User: The target is a plasmid stabilisation system protein, and the site is a mostly helical surface where charged side chains lie beside aliphatic and aromatic ones. How can a nanobody cover the greasy parts without burying a charge that has no partner?

Target sequence: MIHRQAEIDLEEIVVYYNKIRENLGFEVYEEIYSYIQEIKSRPFSFRKEIEQVRVCFTKRFHFGIYFLIVEELSKIWIIGAINAKEDPNKLLRRLTIINIPQK

Starting nanobody: EVQLVESGGGVVQPGGSLRLSCAASGFAARYYIMAWYRQAAGIERELIASITMFGSIEYVDSVKGRFTISRDNSENTMYLQMNSLRAEDTGLYYCARGLGYSYPPDYWGQGTLVTVSS

The predicted pose of the binder on its target:
């Protein structure tokens, strides 16, 4: 499951690359999808960045996909997609506004 | 060449339904934010519905529960199902390719006219 703020992050990334070159958003979109599938299949293999939040860094487009593992549901909760060179406090600010899923 | 072509407008009685189509060409709409706007006489175009490349959908409050946006990626076509139409829904309906929430769309269709009259 993807938090609405994380969806906005991902949408902005795709839009950014589509503005650079007409077809580049397709490539970013496919990379995002591929990494989300890896997170779903092996969530514990990704390191914790802060508290229980884990990160998967993409290779080509240089951003981190931030997520929580919701163990009661055997699911992941994607809470952010942040460019690796962006303000490191952006993740902390995201955490202050996110409502943790009940389970 | 990017093109957006709307169809499906017409004259309908209050309470009726119409389905608008937006055929996209020159790009794959599934990788873009796509939107419907409408323009009533003497009013600026207003965003009424949008769908993102990740499937998130937003509506303006005045159409929530009556209008449904959808997309068929295999036909590269976006739809707007309009139910329970009211006289205030009369106007030109445009499909548009969005650049996120902070910028106006970069491509527009020609518009299709919807008239709701008794």
């Amino acid at each position: 499951m993807i938090h609405r703020q994380a969806e906005i992050d991902l949408e902005e990334i795709v839009v950014y690359y589509n503005k650079i070159r007409e077809n580049l958003g397709f490539e970013v979109y496919e990379e995002i999808y591929s990494y989300i599938q890896e997170i779903k299949s092996r969530p514990f293999s990704f390191r914790k960045e802060i508290e229980q939040v884990r990160v998967c860094f993409t290779k080509r487009f240089h951003f981190g996909i931030y997520f929580l593992i919701v163990e009661e549901l055997s699911k992941i909760w994607i809470i952010g997609a942040i460019n690796a060179k962006e303000d490191p406090n952006k993740l902390l600010r995201r955490l202050t506004i996110i409502n943790i899923p009940q389970k | 060449e990017v093109q957006l072509v709307e169809s499906g407008g017409g004259v309908v009685q209050p309470g009726g339904s119409l389905r608008l189509s937006c055929a996209a060409s020159g790009f794959a709409a599934r990788y873009y934010i796509m939107a419907w706007y409408r323009q009533a006489a003497g009013i600026e175009r207003e965003l009424i519905a949008s769908i993102t490349m990740f499937g998130s959908i937003e509506y303006v409050d005045s159409v929530k529960g009556r209008f449904t946006i959808s997309r068929d990626n295999s036909e590269n076509t976006m739809y707007l199902q309009m139910n329970s139409l009211r006289a205030e829904d009369t106007g030109l309906y445009y499909c548009a390719r969005g650049l996120g929430y902070s910028y106006p769309p970069d491509y527009w269709g020609q518009g299709t006219l919807v008239t709701v009259s008794s």

Model: Initially, the binder's Met53 and Phe54 in CDR2 cover target Val14 and Tyr29, while its Glu58 and Arg97 form salt bridges with target Arg4 and Glu22. Numbering is sequential along each chain, with no antibody scheme. All structures and outcomes here are computed, and none is measured. Each binder variant is compared with the parent sequence, the best design so far.

User: Tell me plainly whether Met53Arg helps or harms binding.

Model: It harms predicted binding greatly. Met53 lies against target Glu11, Val14 and Tyr29, and the variant has no reliable pose. In this parent, a charged group may fit poorly beside the valine.

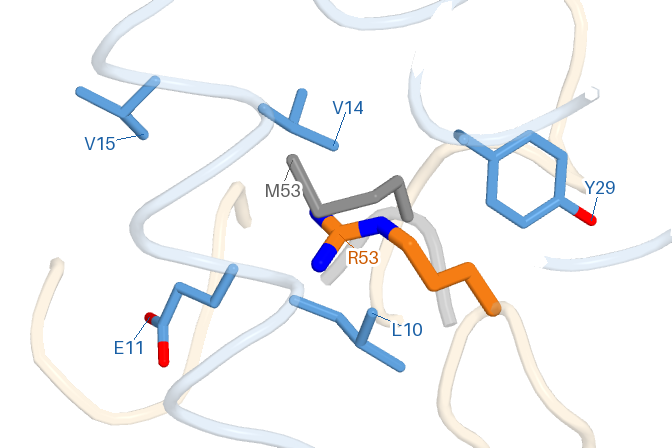
Met53Arg near target Glu11, Val14 and Tyr29, with the old side chain gray, the new one orange and target residues blue. Throughout, dashed lines are the polar contacts of just the one model drawn; the text follows the consensus of the predictions, so the two can differ.

User: Is Tyr31His likely to be harmful?

Model: Yes, it is predicted to be very harmful. Tyr31 in CDR1 rests on target Phe26 and Tyr29 and hydrogen-bonds to target Glu30. Histidine leaves the placement uncertain, perhaps because its smaller ring cannot do both jobs.

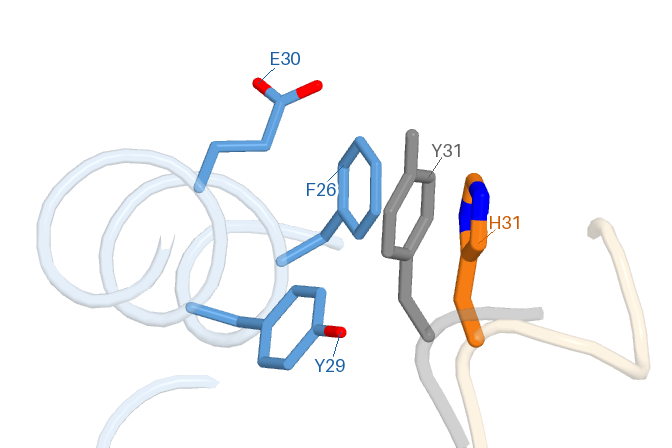
Tyr31His beside target Phe26, Tyr29 and Glu30.

User: Determine whether binding rises after Tyr32Leu.

Model: No, predicted binding falls sharply. Tyr32 in CDR1 hydrogen-bonds to target Asn18 and Glu22. Leucine's side chain cannot make such bonds, which may be why no convincing complex emerges.

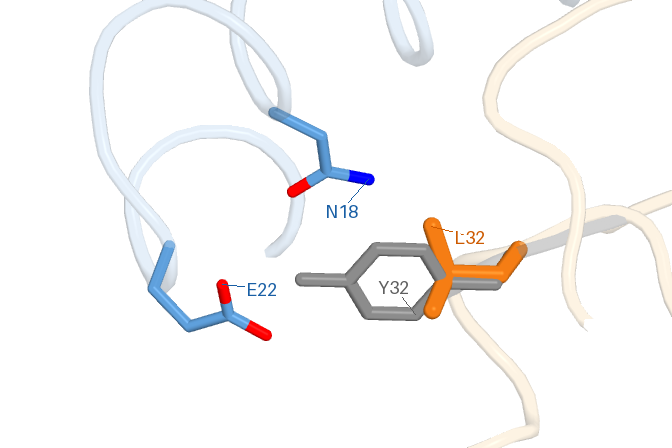
Tyr32Leu overlaid on the parent's pose, with target Asn18 and Glu22.

User: Say whether Ser56Lys hurts or helps.

Model: It hurts badly in the prediction. Ser56 in CDR2 hydrogen-bonds to target Glu7. Lysine offers a complementary charge, yet the pose becomes unreliable, so its length or the nearby target Arg4 may count against it.

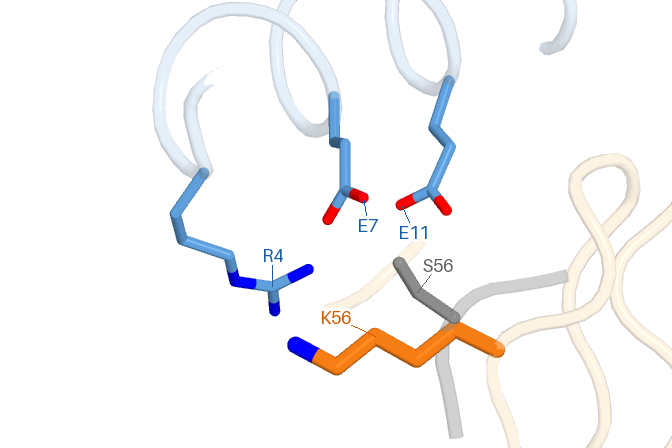
Ser56Lys near target Arg4, Glu7 and Glu11.

User: Does Met53Trp/Arg97His help or harm?

Model: It harms modelled binding severely, leaving no clear docking. Tryptophan may crowd target Val14 and Tyr29, where methionine fits, and histidine probably gives up the salt bridge from CDR3 to target Glu22. Either could be responsible.

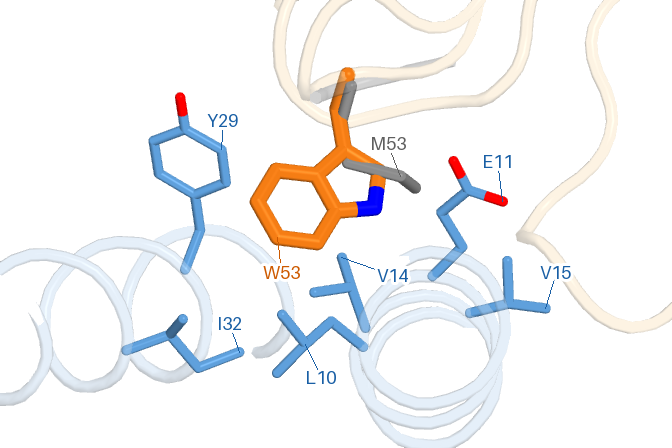
Met53Trp overlaid on the parent's pose, with target Glu11, Val14 and Tyr29.

User: Is Ser56Asp likely to harm binding?

Model: Yes, the predicted harm is large. The complex is uncertain, but aspartate would put a negative charge beside serine's partner, target Glu7. With both charges faring poorly, this position seems to prefer a small, neutral hydrogen-bond donor.

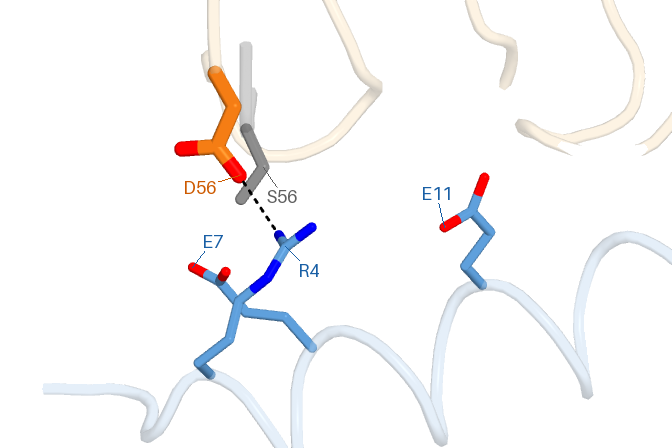
Ser56Asp near target Arg4, Glu7 and Glu11.

User: Does binding rise after Tyr32His?

Model: No, predicted binding falls, though less steeply than with leucine. Histidine keeps a polar ring but may be too short to reach target Asn18 and Glu22 as tyrosine does. There is no trustworthy pose to confirm that.

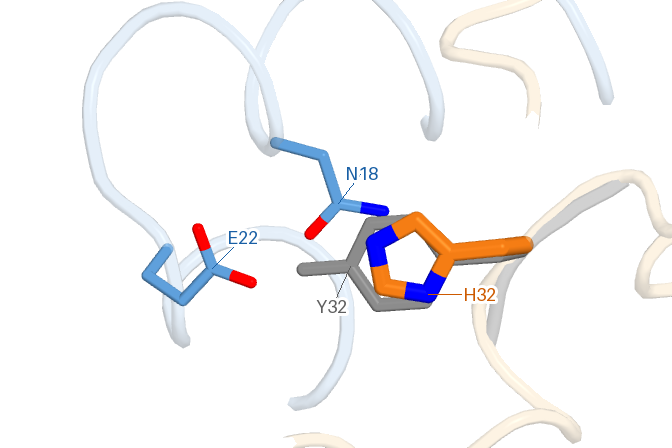
Tyr32His overlaid on the parent's pose, with target Asn18 and Glu22.

User: Say whether Phe54Pro hurts or helps binding.

Model: It hurts predicted binding heavily. Phe54 nestles among target Leu10, Glu11, Val14, Tyr29 and Ile32, and with proline the binder finds no definite position. Proline probably fills too little of this largely nonpolar patch and may distort the loop.

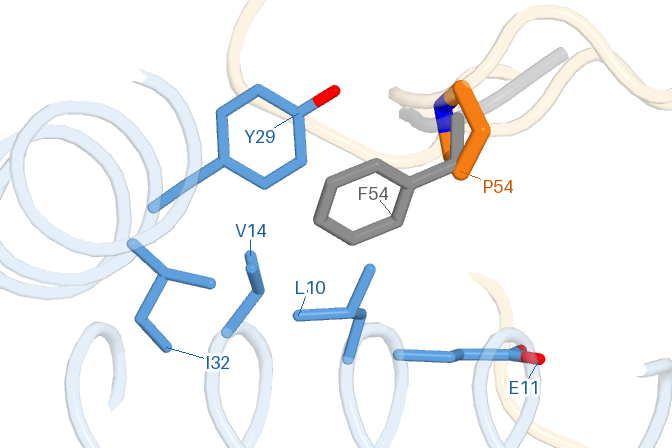
Phe54Pro against target Leu10, Val14, Tyr29 and Ile32.

User: Tell me whether Tyr31Phe/Ser56Asp helps or harms.

Model: It harms predicted binding greatly, and the docking is unresolved. Phenylalanine lacks the hydroxyl for bonding to target Glu30, and aspartate may repel target Glu7. Ser56Asp is already very damaging alone, so this says little about the hydroxyl.

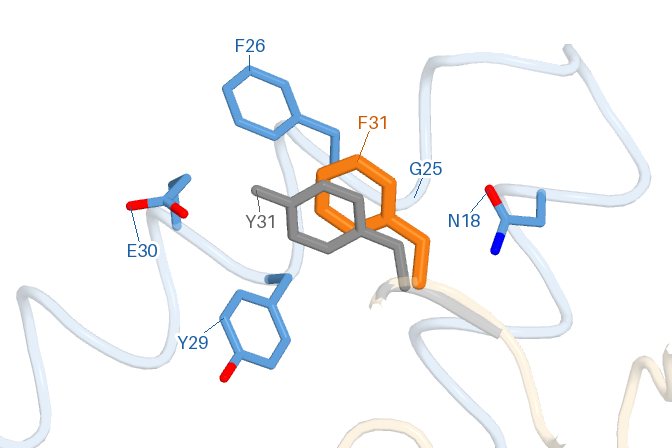
Tyr31Phe overlaid on the parent's pose, with target Phe26, Tyr29 and Glu30.

User: Is Phe54Ile/Tyr103Gln likely to be harmful?

Model: Yes, a large loss is predicted, with no dependable pose. Branched isoleucine may not reach as far as phenylalanine toward target Leu10 and Tyr29. Binder Tyr103 in CDR3 only grazes target Lys19, but its replacement could still contribute.

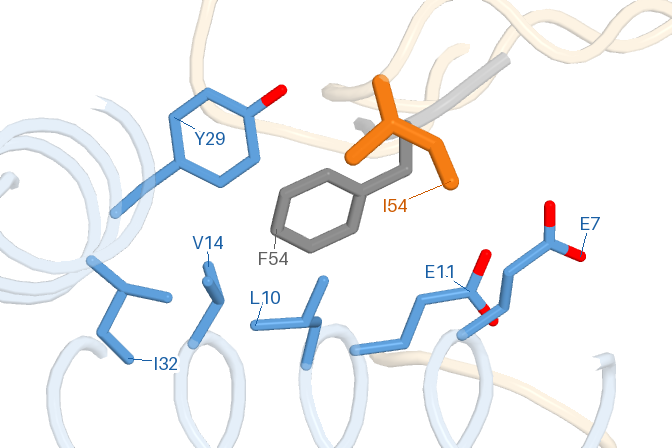
Phe54Ile against target Leu10, Val14, Tyr29 and Ile32.

User: Determine whether binding rises after Ala29Ile/Met53Arg.

Model: Yes, predicted binding rises, and this becomes the parent sequence. The binder shifts. Arg53 keeps methionine's contacts with target Glu11 and Tyr29, leaves Val14, and adds a backbone hydrogen bond with that tyrosine. Binder Arg30 gains a salt bridge to target Glu30, while binder Tyr31 and Tyr32 release target Asn18 and settle against target Glu30 and Phe26, respectively.

Since Met53Arg alone does badly, Ala29Ile makes the difference, although neither residue at binder position 29 steadily touches the target. Isoleucine may reshape CDR1. Whether it needs the arginine is unknown.

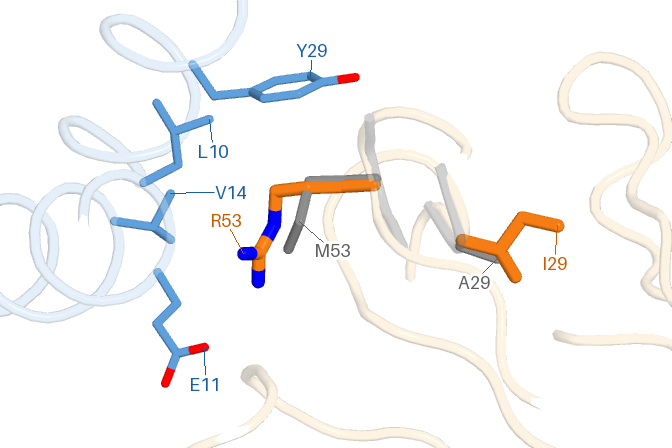
Ala29Ile/Met53Arg with the old binder overlaid on the new pose, near target Leu10, Glu11, Val14 and Tyr29.

User: Does Tyr103Lys hurt or help?

Model: It hurts modelled binding badly. In the shifted pose, Tyr103 lies on target Glu11 and Val15. Lysine could in principle pair with the glutamate, but no credible complex results, suggesting that the ring's broad surface matters more.

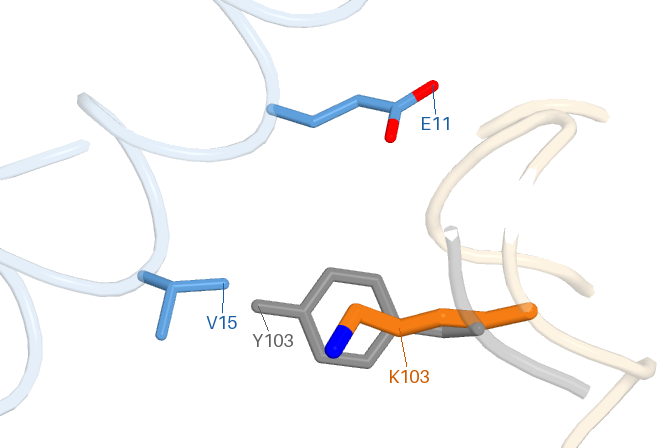
Tyr103Lys beside target Glu11 and Val15.

User: Tell me plainly whether Tyr101Asp helps or harms.

Model: It harms predicted binding severely. Tyr101 in CDR3 leans on target Arg4 and Glu7 and makes a backbone hydrogen bond to target Glu11. Aspartate leaves the pose in doubt, plausibly because it removes the ring and brings an acid toward two glutamates.

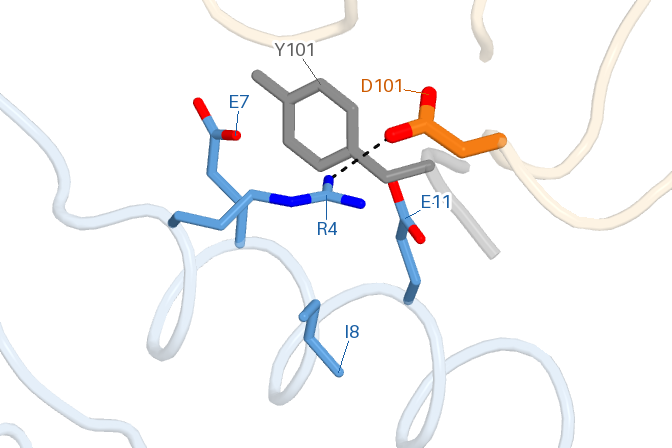
Tyr101Asp among target Arg4, Glu7, Ile8 and Glu11.

User: Is Thr52Lys likely to be harmful?

Model: Yes, it is expected to be very harmful. Lysine still touches target Glu7 but loses threonine's hydrogen bond to it, and binder Arg53 loses its backbone bond with target Tyr29. The longer side chain may unseat CDR2.

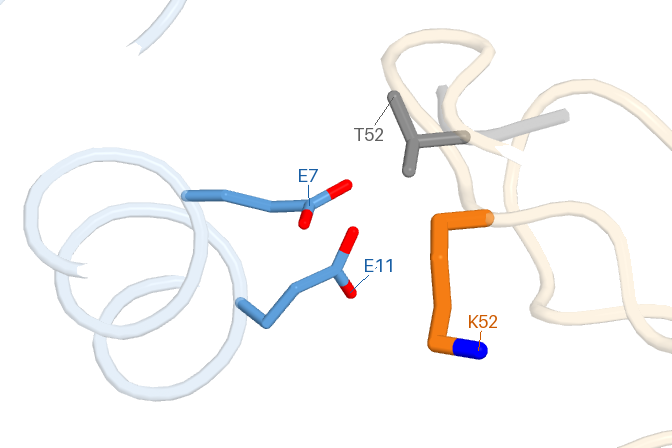
Thr52Lys beside target Glu7 and Glu11.

User: Does binding rise after Phe54Met?

Model: Yes, predicted binding rises greatly, and the mutation joins the parent sequence. Phe54 here contacts target Ile2, Glu7, Leu10, Tyr29, Ile32, Tyr33 and Ile36, and methionine keeps all but Ile32. The contacts alone do not explain the gain, though a flexible nonpolar chain may fit with less strain than a rigid ring.

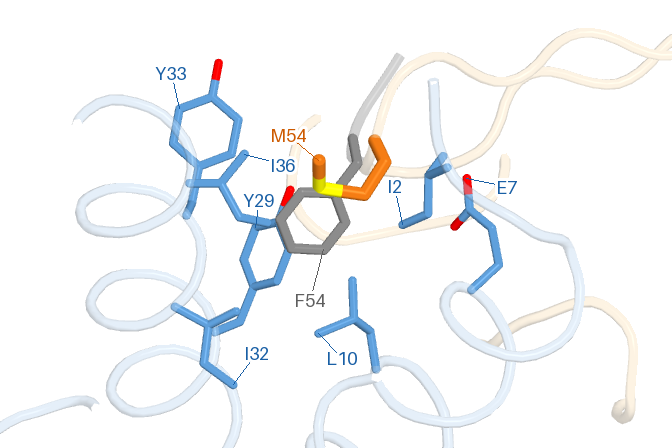
Phe54Met among target Ile2, Leu10, Tyr29, Ile32, Tyr33 and Ile36.

User: Say whether Tyr103Val hurts or helps.

Model: It hurts computed binding heavily. Valine loses tyrosine's hold on target Glu11 and Val15, and binder Ser102 loses its backbone hydrogen bond to that glutamate. A nonpolar side chain this short apparently cannot span the gap.

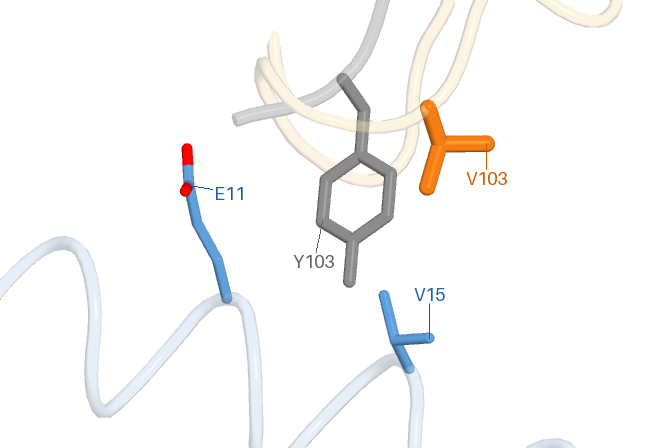
Tyr103Val with target Glu11 and Val15.

User: Does Ile33Leu help or harm?

Model: It helps predicted binding and is carried into the parent sequence. Binder Ile33 touches target Val15 in the starting design, but in the present pose neither it nor leucine makes a lasting target contact. The benefit may be indirect, through packing beneath the binding loops.

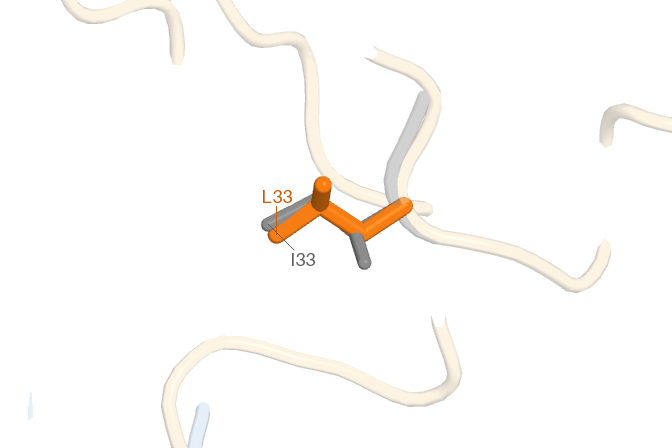
Ile33Leu, with no target residue close enough to be drawn.

User: Is Gly100Asp/Tyr103Arg likely to be harmful?

Model: Yes, the predicted loss is large, and the binder's placement is unclear. Gly100 only brushes target Glu11, which aspartate could repel, while arginine removes the ring covering target Glu11 and Val15. The two effects cannot be separated.

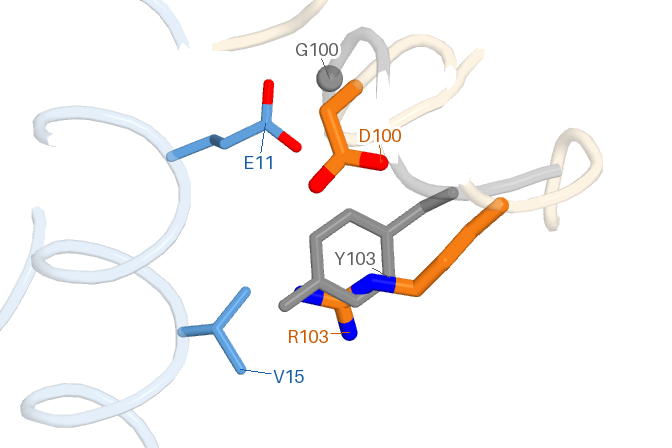
Gly100Asp/Tyr103Arg overlaid on the parent's pose, with target Glu11 and Val15.

User: Determine whether binding rises after Met54Phe/Leu99Asp.

Model: No, predicted binding falls steeply, with no settled pose. Met54Phe undoes a favorable change in the patch around target Leu10 and Tyr29, and Leu99Asp puts a charge where leucine covers target Val15. Both plausibly contribute.

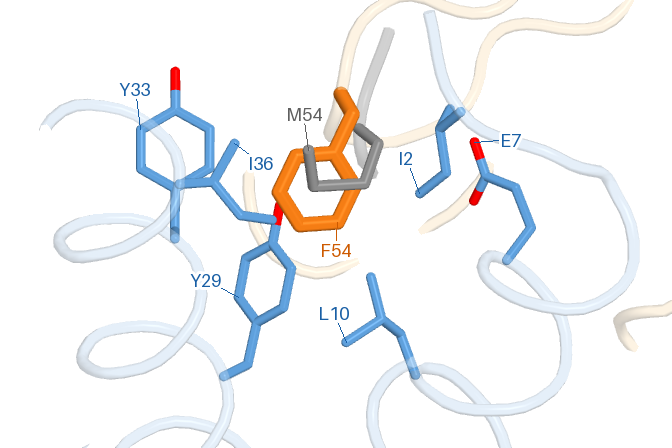
Met54Phe overlaid on the parent's pose, with target Ile2, Leu10, Tyr29, Tyr33 and Ile36.

User: Which design is best overall?

Model: The one carrying Ala29Ile/Ile33Leu/Met53Arg/Phe54Met. It is predicted to bind far better than the start, with a confidently modelled interface.

Its sequence: EVQLVESGGGVVQPGGSLRLSCAASGFAIRYYLMAWYRQAAGIERELIASITRMGSIEYVDSVKGRFTISRDNSENTMYLQMNSLRAEDTGLYYCARGLGYSYPPDYWGQGTLVTVSS

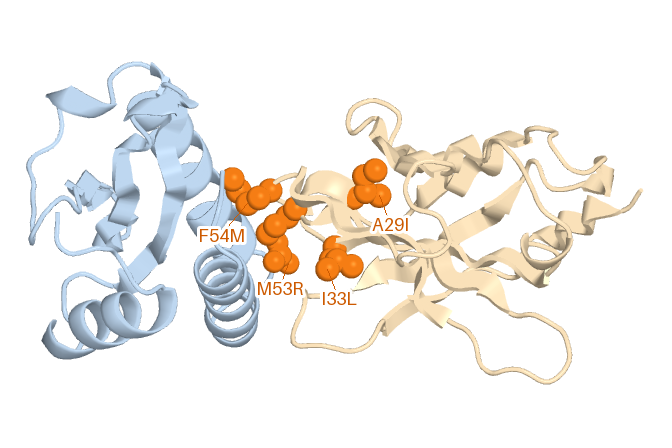
The final complex, with the target pale blue, the binder pale orange and side chains that differ from the start as orange spheres.

User: What does this target want from a binder?

Model: The predictions favor flexible, nonpolar methionine at binder position 54, in the patch around target Leu10, Tyr29, Tyr33 and Ile36. Beside it, the binder's small hydroxyl residues Thr52 and Ser56 bond to target Glu7. Binder Arg53 is favored only in company with Ala29Ile, which, like Ile33Leu, seems to act indirectly.

They also favor keeping the binder's tyrosines: Tyr31 and Tyr32 over target Phe26, Tyr101 against target Arg4 and Glu7, and Tyr103 across target Glu11 and Val15. Binder Leu99 also covers that valine, and binder Arg30 and Glu58 pair with target Glu30 and Arg4.

The changes to avoid in the binder are acids at 56 or 101, lysine at 52, 56 or 103, proline at 54, and a short side chain at 103. Despite the target's glutamates, the predictions favor close packing and well-placed hydrogen bonds over simply adding positive charge.